# Side-chain choices in a minibinder for a Mor domain protein

The binder covers a mixed surface of strands, helices and loops on a Mor transcription activator domain-containing protein from *Methyloversatilis*. It is a 93-residue helical minibinder with an N-terminal loop.

Target sequence: MKEIAAVIGLPACLELVSRWGGRDLYVPETIDRMHPIAFAIGFESAQKLSGEFPSCILSLPIERNATIDLRNELIFKEWKDGASVLRLSHRWGLTRPGIDAVLAKMKEREADARLRSSKPPNDERYPG

Starting binder: QFFKKPSKAEAALVFLKQLAQTVRDIRILIKKALKAGDKEKVKRYKEALKVWMKNLKAIKKDAKNVKDPKVIKEIYKEVAKLEKDMKKLLKLQ

Structure prediction before any mutation:
């Protein structure tokens, strides 16, 4: 989810998930102005998507999961920037244990990603 | 991993399902635009439907080259359903 938002921006990414969340999305090598993706998120954003993921099927999370994933990324970033658990709890409307659970999940995800990137030559493949 | 490289037949089937959702959305949007008297939006939506009708013809033509008869049958079924739905939308007003 974060990868798609980095290419087309958060508003376009959320619109994509709103329409096709929980389904597969085919991205052609070239997108014209009338393509369903261009209709949904605009021609410029659709072209960026095809530039990054040409001739690919993208597996989109359901809208609730995509929103939660993006929320958790922002919580983790603010924590890394120095925000306390109490401040995050108030800002995001989660209990303090809820914030702790998010941070633990994101720390584990970061640690797993770091381990994968340190592996020798087979890391040009992305394990699913 | 959230992406993969599909076969041509797989890409077609995914596109057809993706278009089906868009046609459902455009049905709502066309009716709303007609109620609001927004002629430019209605024109734009119908132009998109016409382009998609052409895409369906191309997919149907290419499906003749698919080896698996179950896949051919599924493609034709999805195309026929979409053509019917889109033709109805083009006739609104």
């Amino acid at each position: 989810m974060k990868e798609i938002a980095a290419v087309i921006g958060l508003p376009a990414c959320l619109e994509l998930v709103s329409r096709w969340g929980g389904r597969d999305l085919y991205v052609p090598e070239t997108i014209d102005r009338m393509h369903p993706i261009a209709f949904a998120i605009g021609f410029e954003s659709a072209q960026k998507l095809s530039g990054e993921f040409p001739s690919c099927i993208l597996s989109l999370p359901i809208e609730r999961n995509a929103t939660i994933d993006l929320r958790n990324e922002l919580i983790f970033k603010e924590w890394k920037d120095g925000a306390s658990v109490l401040r995050l709890s108030h800002r995001w409307g989660l209990t303090r244990p809820g914030i702790d659970a998010v941070l633990a999940k994101m720390k584990e995800r970061e640690a797993d990603a770091r381990l994968r990137s340190s592996k020798p030559p087979n890391d040009e493949r992305y394990p699913g | 991993q959230f992406f993969k490289k599909p076969s041509k037949a797989e890409a077609a089937l995914v596109f057809l399902k993706q278009l089906a959702q868009t046609v459902r959305d455009i049905r709502i949007l066309i009716k709303k635009a007609l109620k609001a008297g927004d002629k430019e939006k209605v024109k734009r939506y119908k132009e998109a439907l016409k382009v998609w009708m052409k895409n369906l013809k191309a997919i149907k033509k290419d499906a003749k080259n698919v080896k698996d008869p179950k896949v051919i049958k599924e493609i034709y079924k999805e195309v026929a359903k979409l053509e019917k739905d889109m033709k109805k939308l083009l006739k609104l007003q």

The binder's loop runs along the target's Ser55–Ser59 strand, with binder Phe2 against the target's Glu3, Ile4, Phe53 and Leu58. Helix 1 crosses the target's Asp24–Tyr26 strand and reaches Trp20 and Arg19, while helix 2 meets Met34. Both helices touch the target's Pro36 and Phe39.

All structures and effects on binding here are computed, from a model's assessment of the interface, and none is measured. Substitutions are always in the binder, and each variant is built on and compared with the reference, the best design up to that point.

## Q1W, E10V and Q18R

Relative to the starting design, these substitutions make a much poorer predicted binder. The variant has no reliable placement on the target. Binder Gln18 normally packs on the target's Trp20 and Leu25 and hydrogen-bonds to the Tyr26 backbone, an arrangement that a long, charged arginine may not fit. Binder Glu10, which lies against the target's Ile57, and the free Gln1 also change, so the cause is uncertain.

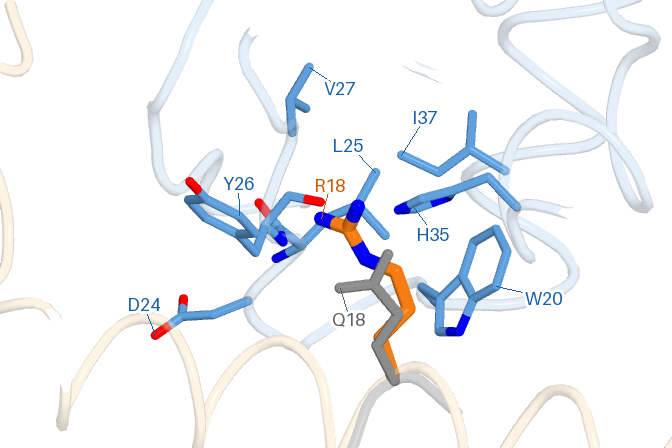
Q18R, laid onto the earlier design's pose near the target's Trp20, Leu25 and Tyr26, with the old side chain gray, the new one orange and target residues blue. Each close-up shows one of several predicted models, with close polar atoms joined by dashes; the text counts only contacts that most of the models share.

## F2L, A11L, Y45F and E47I

The predicted effect on affinity is strongly detrimental. With no dependable pose, the new contacts cannot be read. Leucine may underfill the site of binder Phe2, or crowd the target's Tyr26 where binder Ala11 sits. The helix 2 substitutions remove polar groups beside the target's Phe39 and Met34 and could also contribute.

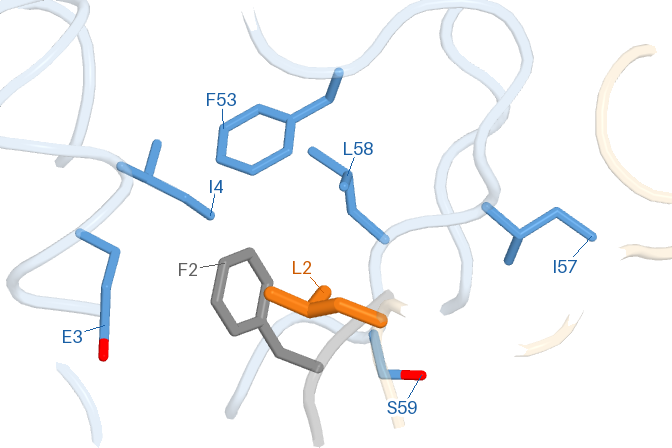
F2L, laid onto the earlier design's pose, with the target's Glu3, Ile4, Phe53 and Leu58.

## V14F

In this variant, predicted recognition of the target is far poorer. Binder Val14 nestles among the target's Asp24, Leu25, Tyr26 and Ile57, and this substitution alone leaves the model unsure where the binder sits. The likely explanation is a space that suits a compact side chain and cannot hold a phenyl ring.

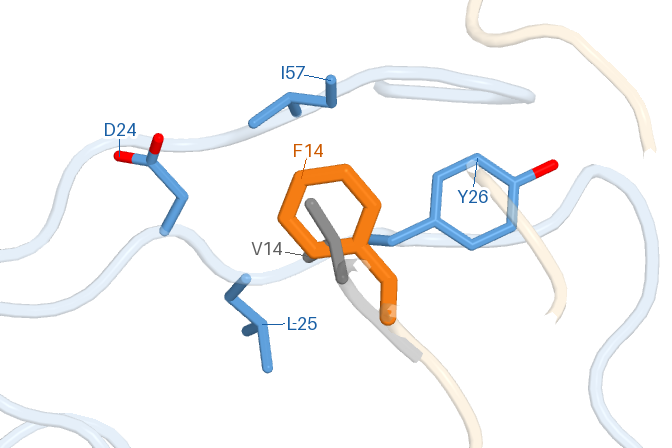
V14F beside the target's Asp24, Leu25, Tyr26 and Ile57.

## A11F and E47Q

This pair is predicted to bind much less well than the reference. No clear binding mode emerges. Binder Ala11 puts only a methyl group against the target's Tyr26, so crowding is again plausible, although the loss of binder Glu47's charge beside the target's Met34 cannot be excluded.

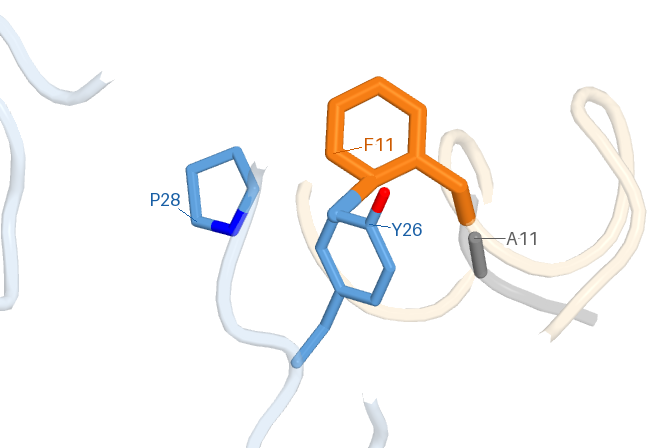
A11F near the target's Tyr26 and Pro28.

## K4M, P6M and R24Q

The expected effect on affinity is a large loss. Removing the positive charge of binder Arg24 near the target's Arg23 should relieve repulsion, yet the complex becomes uncertain. Binder Lys4 pairs its backbone with the target's Ile57, and binder Pro6 rests on the target's Tyr26, Cys56 and Ile57. Flexible methionines may unsettle this stretch.

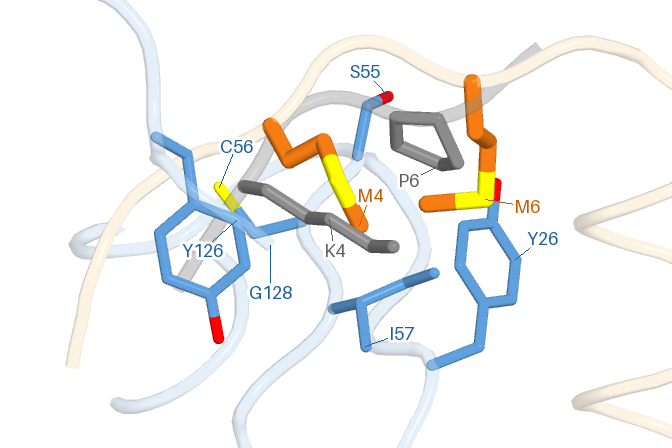
P6M and K4M with the target's Tyr26, Ser55, Cys56 and Ile57.

## P6D

Modelled recognition of the target is far weaker with P6D. The binder again lacks a trustworthy pose, this time from changing Pro6 alone. Proline both restrains the backbone and presents a nonpolar ring to the target's Tyr26 and Ile57. Aspartate does neither, which probably explains the loss and would also fit the earlier methionine variant.

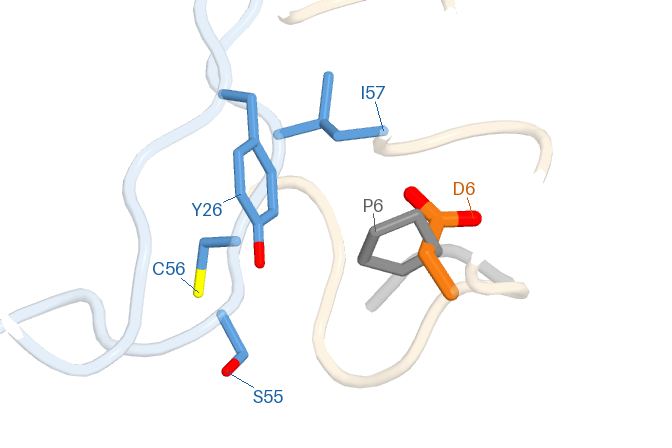
P6D among the target's Tyr26, Ser55, Cys56 and Ile57.

## F2W, V14Q and Q18Y

Together these give a much weaker predicted binder than the reference. The model cannot settle on a docked arrangement. Each substitution enlarges a side chain that is already well surrounded, and glutamine also brings polarity into the space Val14 fills against the target's strands. Any of them could be responsible.

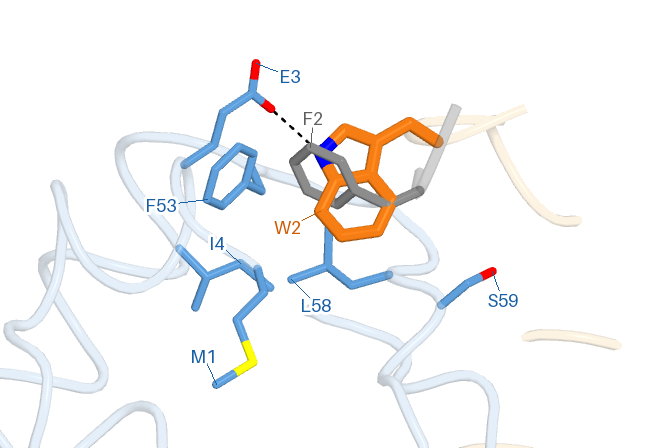
F2W with the target's Glu3, Ile4, Phe53 and Leu58.

## E10G, L19I and D25E

Essentially no effect on affinity is expected. Binder Glu25 keeps the salt bridge that aspartate makes with the target's Arg19, and Ile19, like leucine, only grazes the target's Pro36. Gly10 gives up most of the contact with the target's Ile57, while binder Gln21 gains a hydrogen bond to the target's Arg19 backbone. These positions appear tolerant, though small effects could cancel. The starting design remains the reference.

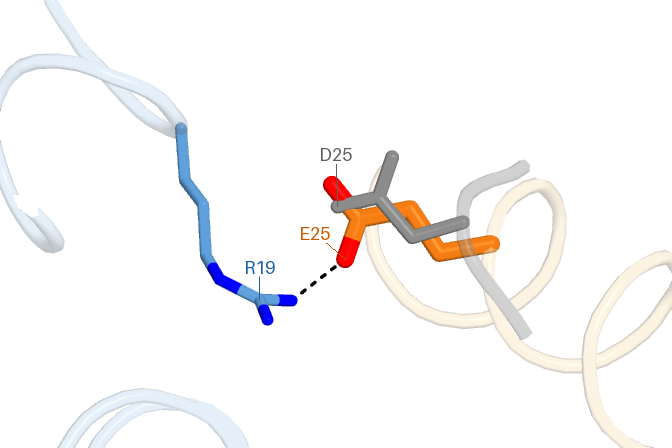
D25E next to the target's Arg19.

## L29Y

Predicted recognition of the target is better in this variant. Binder Leu29 has no consistent target contact, whereas the longer tyrosine just reaches the target's Arg19. An aromatic ring with a hydroxyl is a reasonable partner for arginine, but so light a contact explains the gain only partly. L29Y is carried forward.

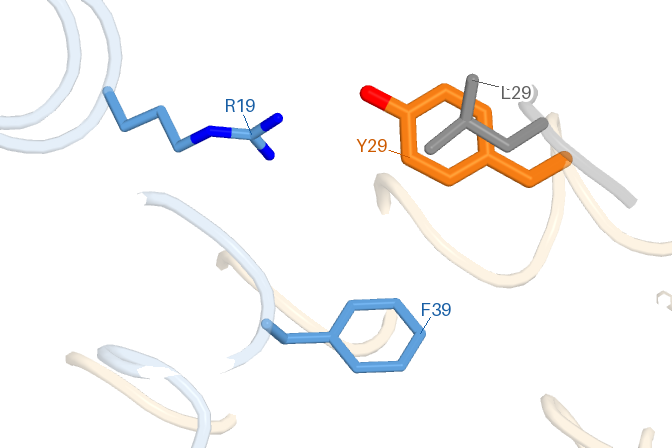
L29Y near the target's Arg19 and Phe39.

## E10K, F15L, Q18H and Q21E

Against the new reference, this set makes a far poorer predicted binder. Its position on the target is unresolved. Binder Phe15 loses the ring that lies on the target's His35 and Pro36, and binder Gln18 and Gln21 both lose their amides beside the target's Trp20. These effects cannot be separated from the charge reversal at binder position 10.

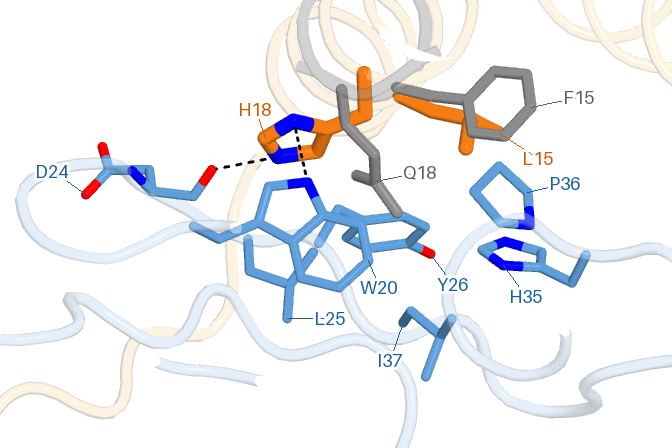
Q18H and F15L with the target's Trp20, Leu25, Tyr26, His35 and Pro36.

## F2Q and E47L

The computed effect on affinity is severely detrimental. Binder Gln2 keeps the backbone hydrogen bond to the target's Ser59 but loses phenylalanine's packing on the target's Glu3, Ile4, Phe53 and Leu58. Binder Lys4 also stops packing on the target's Ile57. New packing of binder Leu47 on the target's Met34, and of binder Phe3 on its Leu58, does not compensate. Backbone pairing alone seems insufficient to anchor the loop.

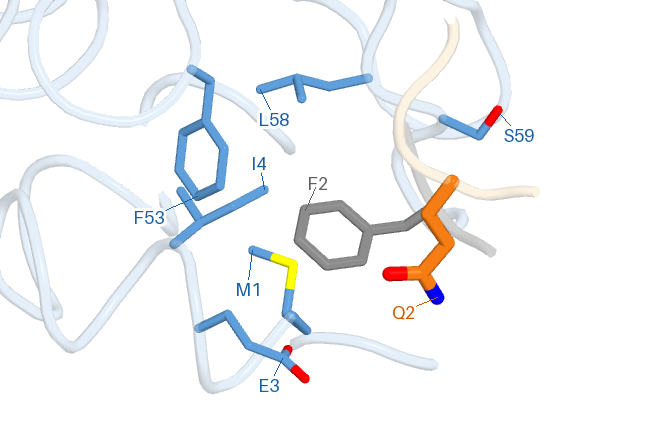
F2Q beside the target's Ile4, Phe53, Leu58 and Ser59.

## Q1S, T22A and I75V

This variant is predicted to recognize the target better. Binder Ala22 packs on the target's Pro36 as threonine does, while binder positions 1 and 75 stay clear of the target. Binder Tyr29 now hydrogen-bonds to the target's Arg19. A smaller residue at position 22 may let helix 1 settle closer, but no substitution is isolated. All three enter the reference.

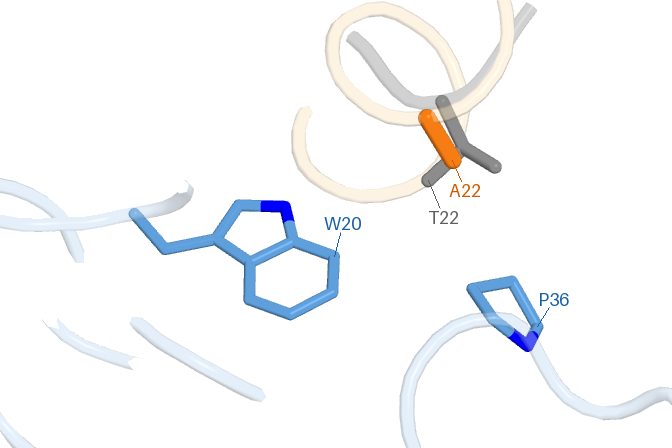
T22A with the target's Trp20 and Pro36.

## F2Y, K4L, I26V and V51T

These substitutions leave the binder much poorer than the reference in the prediction. Binder Tyr2 only brushes the target's Ile57 and Leu58, losing both phenylalanine's packing and the backbone bond to the target's Ser59. Binder Glu10 also comes off the target's Ile57. The other substituted positions keep their contacts, which suggests that the site around Phe2 accommodates even an added hydroxyl poorly.

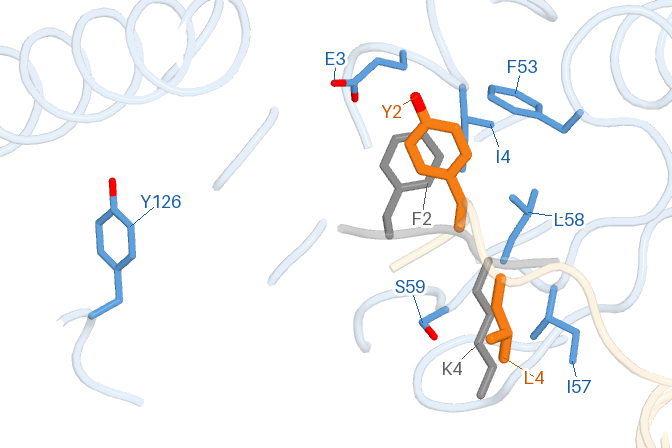
F2Y and K4L with the target's Ile4, Phe53, Ile57, Leu58 and Ser59.

## K4R and A48V

The predicted effect on affinity is beneficial. Binder Arg4 retains the backbone pairing and packing with the target's Ile57 and adds a salt bridge to the target's Asp24. Binder Val48 keeps alanine's contact with the target's Phe39 and extends to Met34. Either the charge pair or the extra nonpolar surface could account for the gain, and both substitutions are kept.

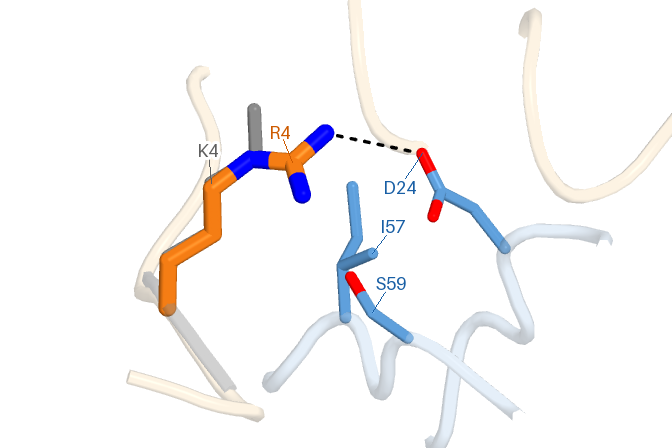
K4R with the target's Asp24, Ile57 and Ser59.

## A22G

Computed recognition of the target is poorer with A22G. Without its methyl group, binder position 22 no longer rests on the target's Pro36, and a new contact between binder Phe15 and the target's His35 does not make up for it. Glycine also tends to destabilize helices. This position appears to need a side chain, even a small one, so alanine stays.

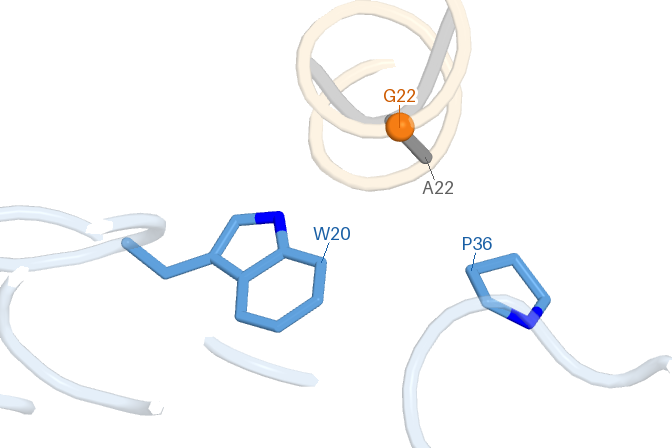
A22G near the target's Trp20 and Pro36.

## F3I, Q18N, D25E and V48Y

Relative to the reference, this combination makes a better predicted binder. Binder Asn18 keeps glutamine's interactions and adds a hydrogen bond to the backbone of the target's Asp24, suggesting that a shorter amide fits well. Binder Ile3 touches the target's Cys56 as well as Phe53, Tyr48 covers the target's Met34 and Phe39 as valine does, and Phe15 gains contact with the target's His35. Binder Glu25 packs against the target's Arg19 without the former salt bridge. Credit cannot be divided, and all four are carried forward.

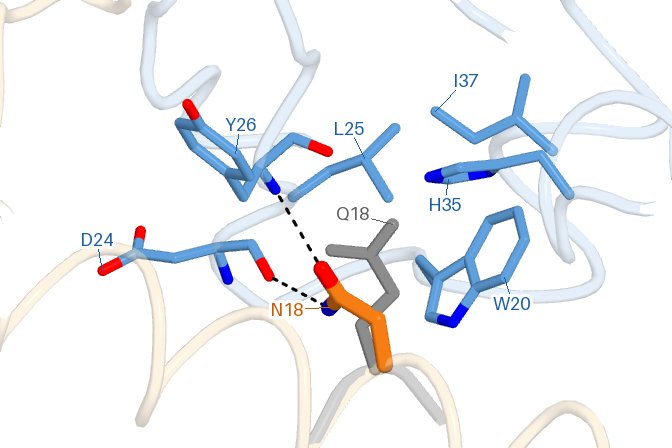
Q18N with the target's Trp20, Asp24, Leu25 and Tyr26.

## F2G, L19M, E25V and W52I

Predicted affinity falls steeply. Binder Gly2 retains only the backbone bond to the target's Ser59. Binder Ile52 loses tryptophan's hydrogen bond to the target's Met34 backbone and most of its packing on Pro36 and Phe39, and binder Val25 hardly reaches the target's Arg19. Although binder Met19 now packs on the target's Pro36, Phe15 slips off it and Asn18 stops packing on the target's Trp20. Removing aromatic anchors at both ends of the interface probably outweighs the scattered gains.

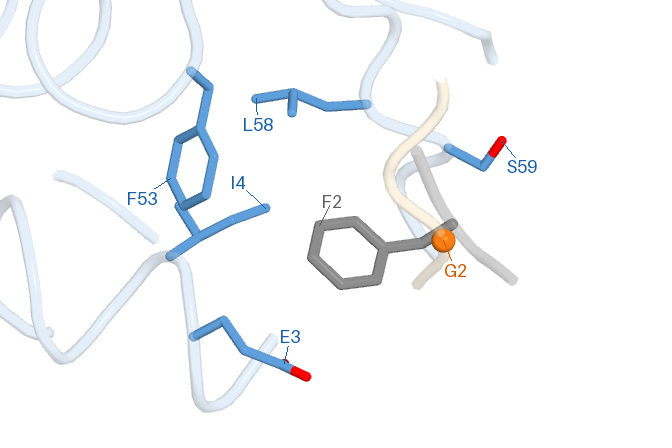
F2G with the target's Glu3, Ile4, Phe53, Leu58 and Ser59.

## F2M, E47D and Y48D

In this variant, modelled recognition of the target is poorer. Binder Met2, though hydrophobic, keeps the backbone bond to the target's Ser59 without reproducing phenylalanine's packing. Binder Asp48 scarcely meets the target's Met34 and Phe39, nonpolar partners ill suited to a carboxylate, and Asp47 remains as peripheral as glutamate. Binder Arg4 gains a hydrogen bond to the target's Ser59, but binder Glu10 approaches the like-charged target Asp24. Lost packing is the likeliest cause.

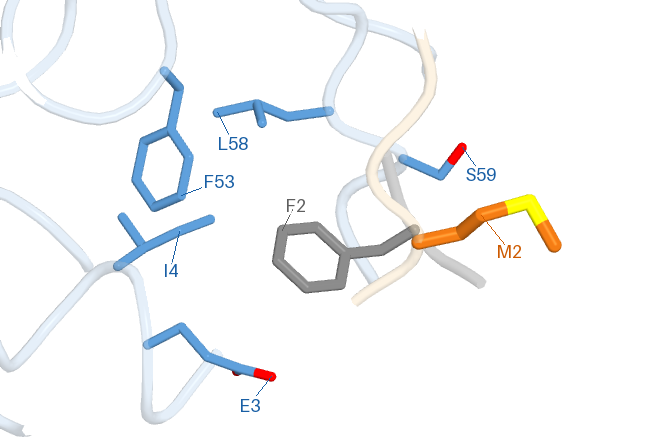
F2M beside the target's Glu3, Ile4, Phe53, Leu58 and Ser59.

## The resulting design

The best design carries Q1S, F3I, K4R, Q18N, T22A, D25E, L29Y, A48Y and I75V relative to the start. It is predicted to bind far better, with a confidently modelled interface.

Final binder: SFIRKPSKAEAALVFLKNLAQAVREIRIYIKKALKAGDKEKVKRYKEYLKVWMKNLKAIKKDAKNVKDPKVIKEVYKEVAKLEKDMKKLLKLQ

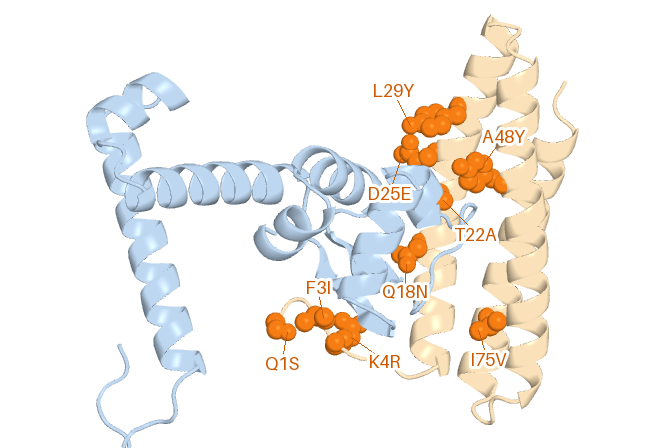
The whole final complex, with the target pale blue, the binder pale orange and side chains that differ from the start as orange spheres.

## What this target wants from a binder

The predictions favor a loop that pairs with the backbone of the target's Ile57 and Ser59, anchored by binder Phe2 against the target's Ile4, Phe53 and Leu58. Every variant replacing Phe2 fares worse, though each carries other substitutions. Binder Pro6 and Val14 have direct support from single substitutions, so keep them compact and nonpolar. Ala11 probably needs to stay small too, and arginine at position 4 can reach the target's Asp24.

Along helix 1, they favor an amide at position 18, with asparagine bonding to the target's Asp24–Tyr26 backbone, alanine at 22 against the target's Pro36, and tyrosine at 29 near its Arg19. Either acidic residue appears acceptable at 25. The target's Met34, Pro36 and Phe39 are best covered by nonpolar or aromatic side chains, supplied here by binder Phe15, Ile26, Tyr45, Tyr48, Val51 and Trp52.

The modelling argues against bulk at binder positions 11, 14 and 18, aspartate at 6 or 48, glycine at 22, and trimming the aromatic anchors. The evidence is firmest at positions 6, 14, 22 and 29, where substitutions are tested alone.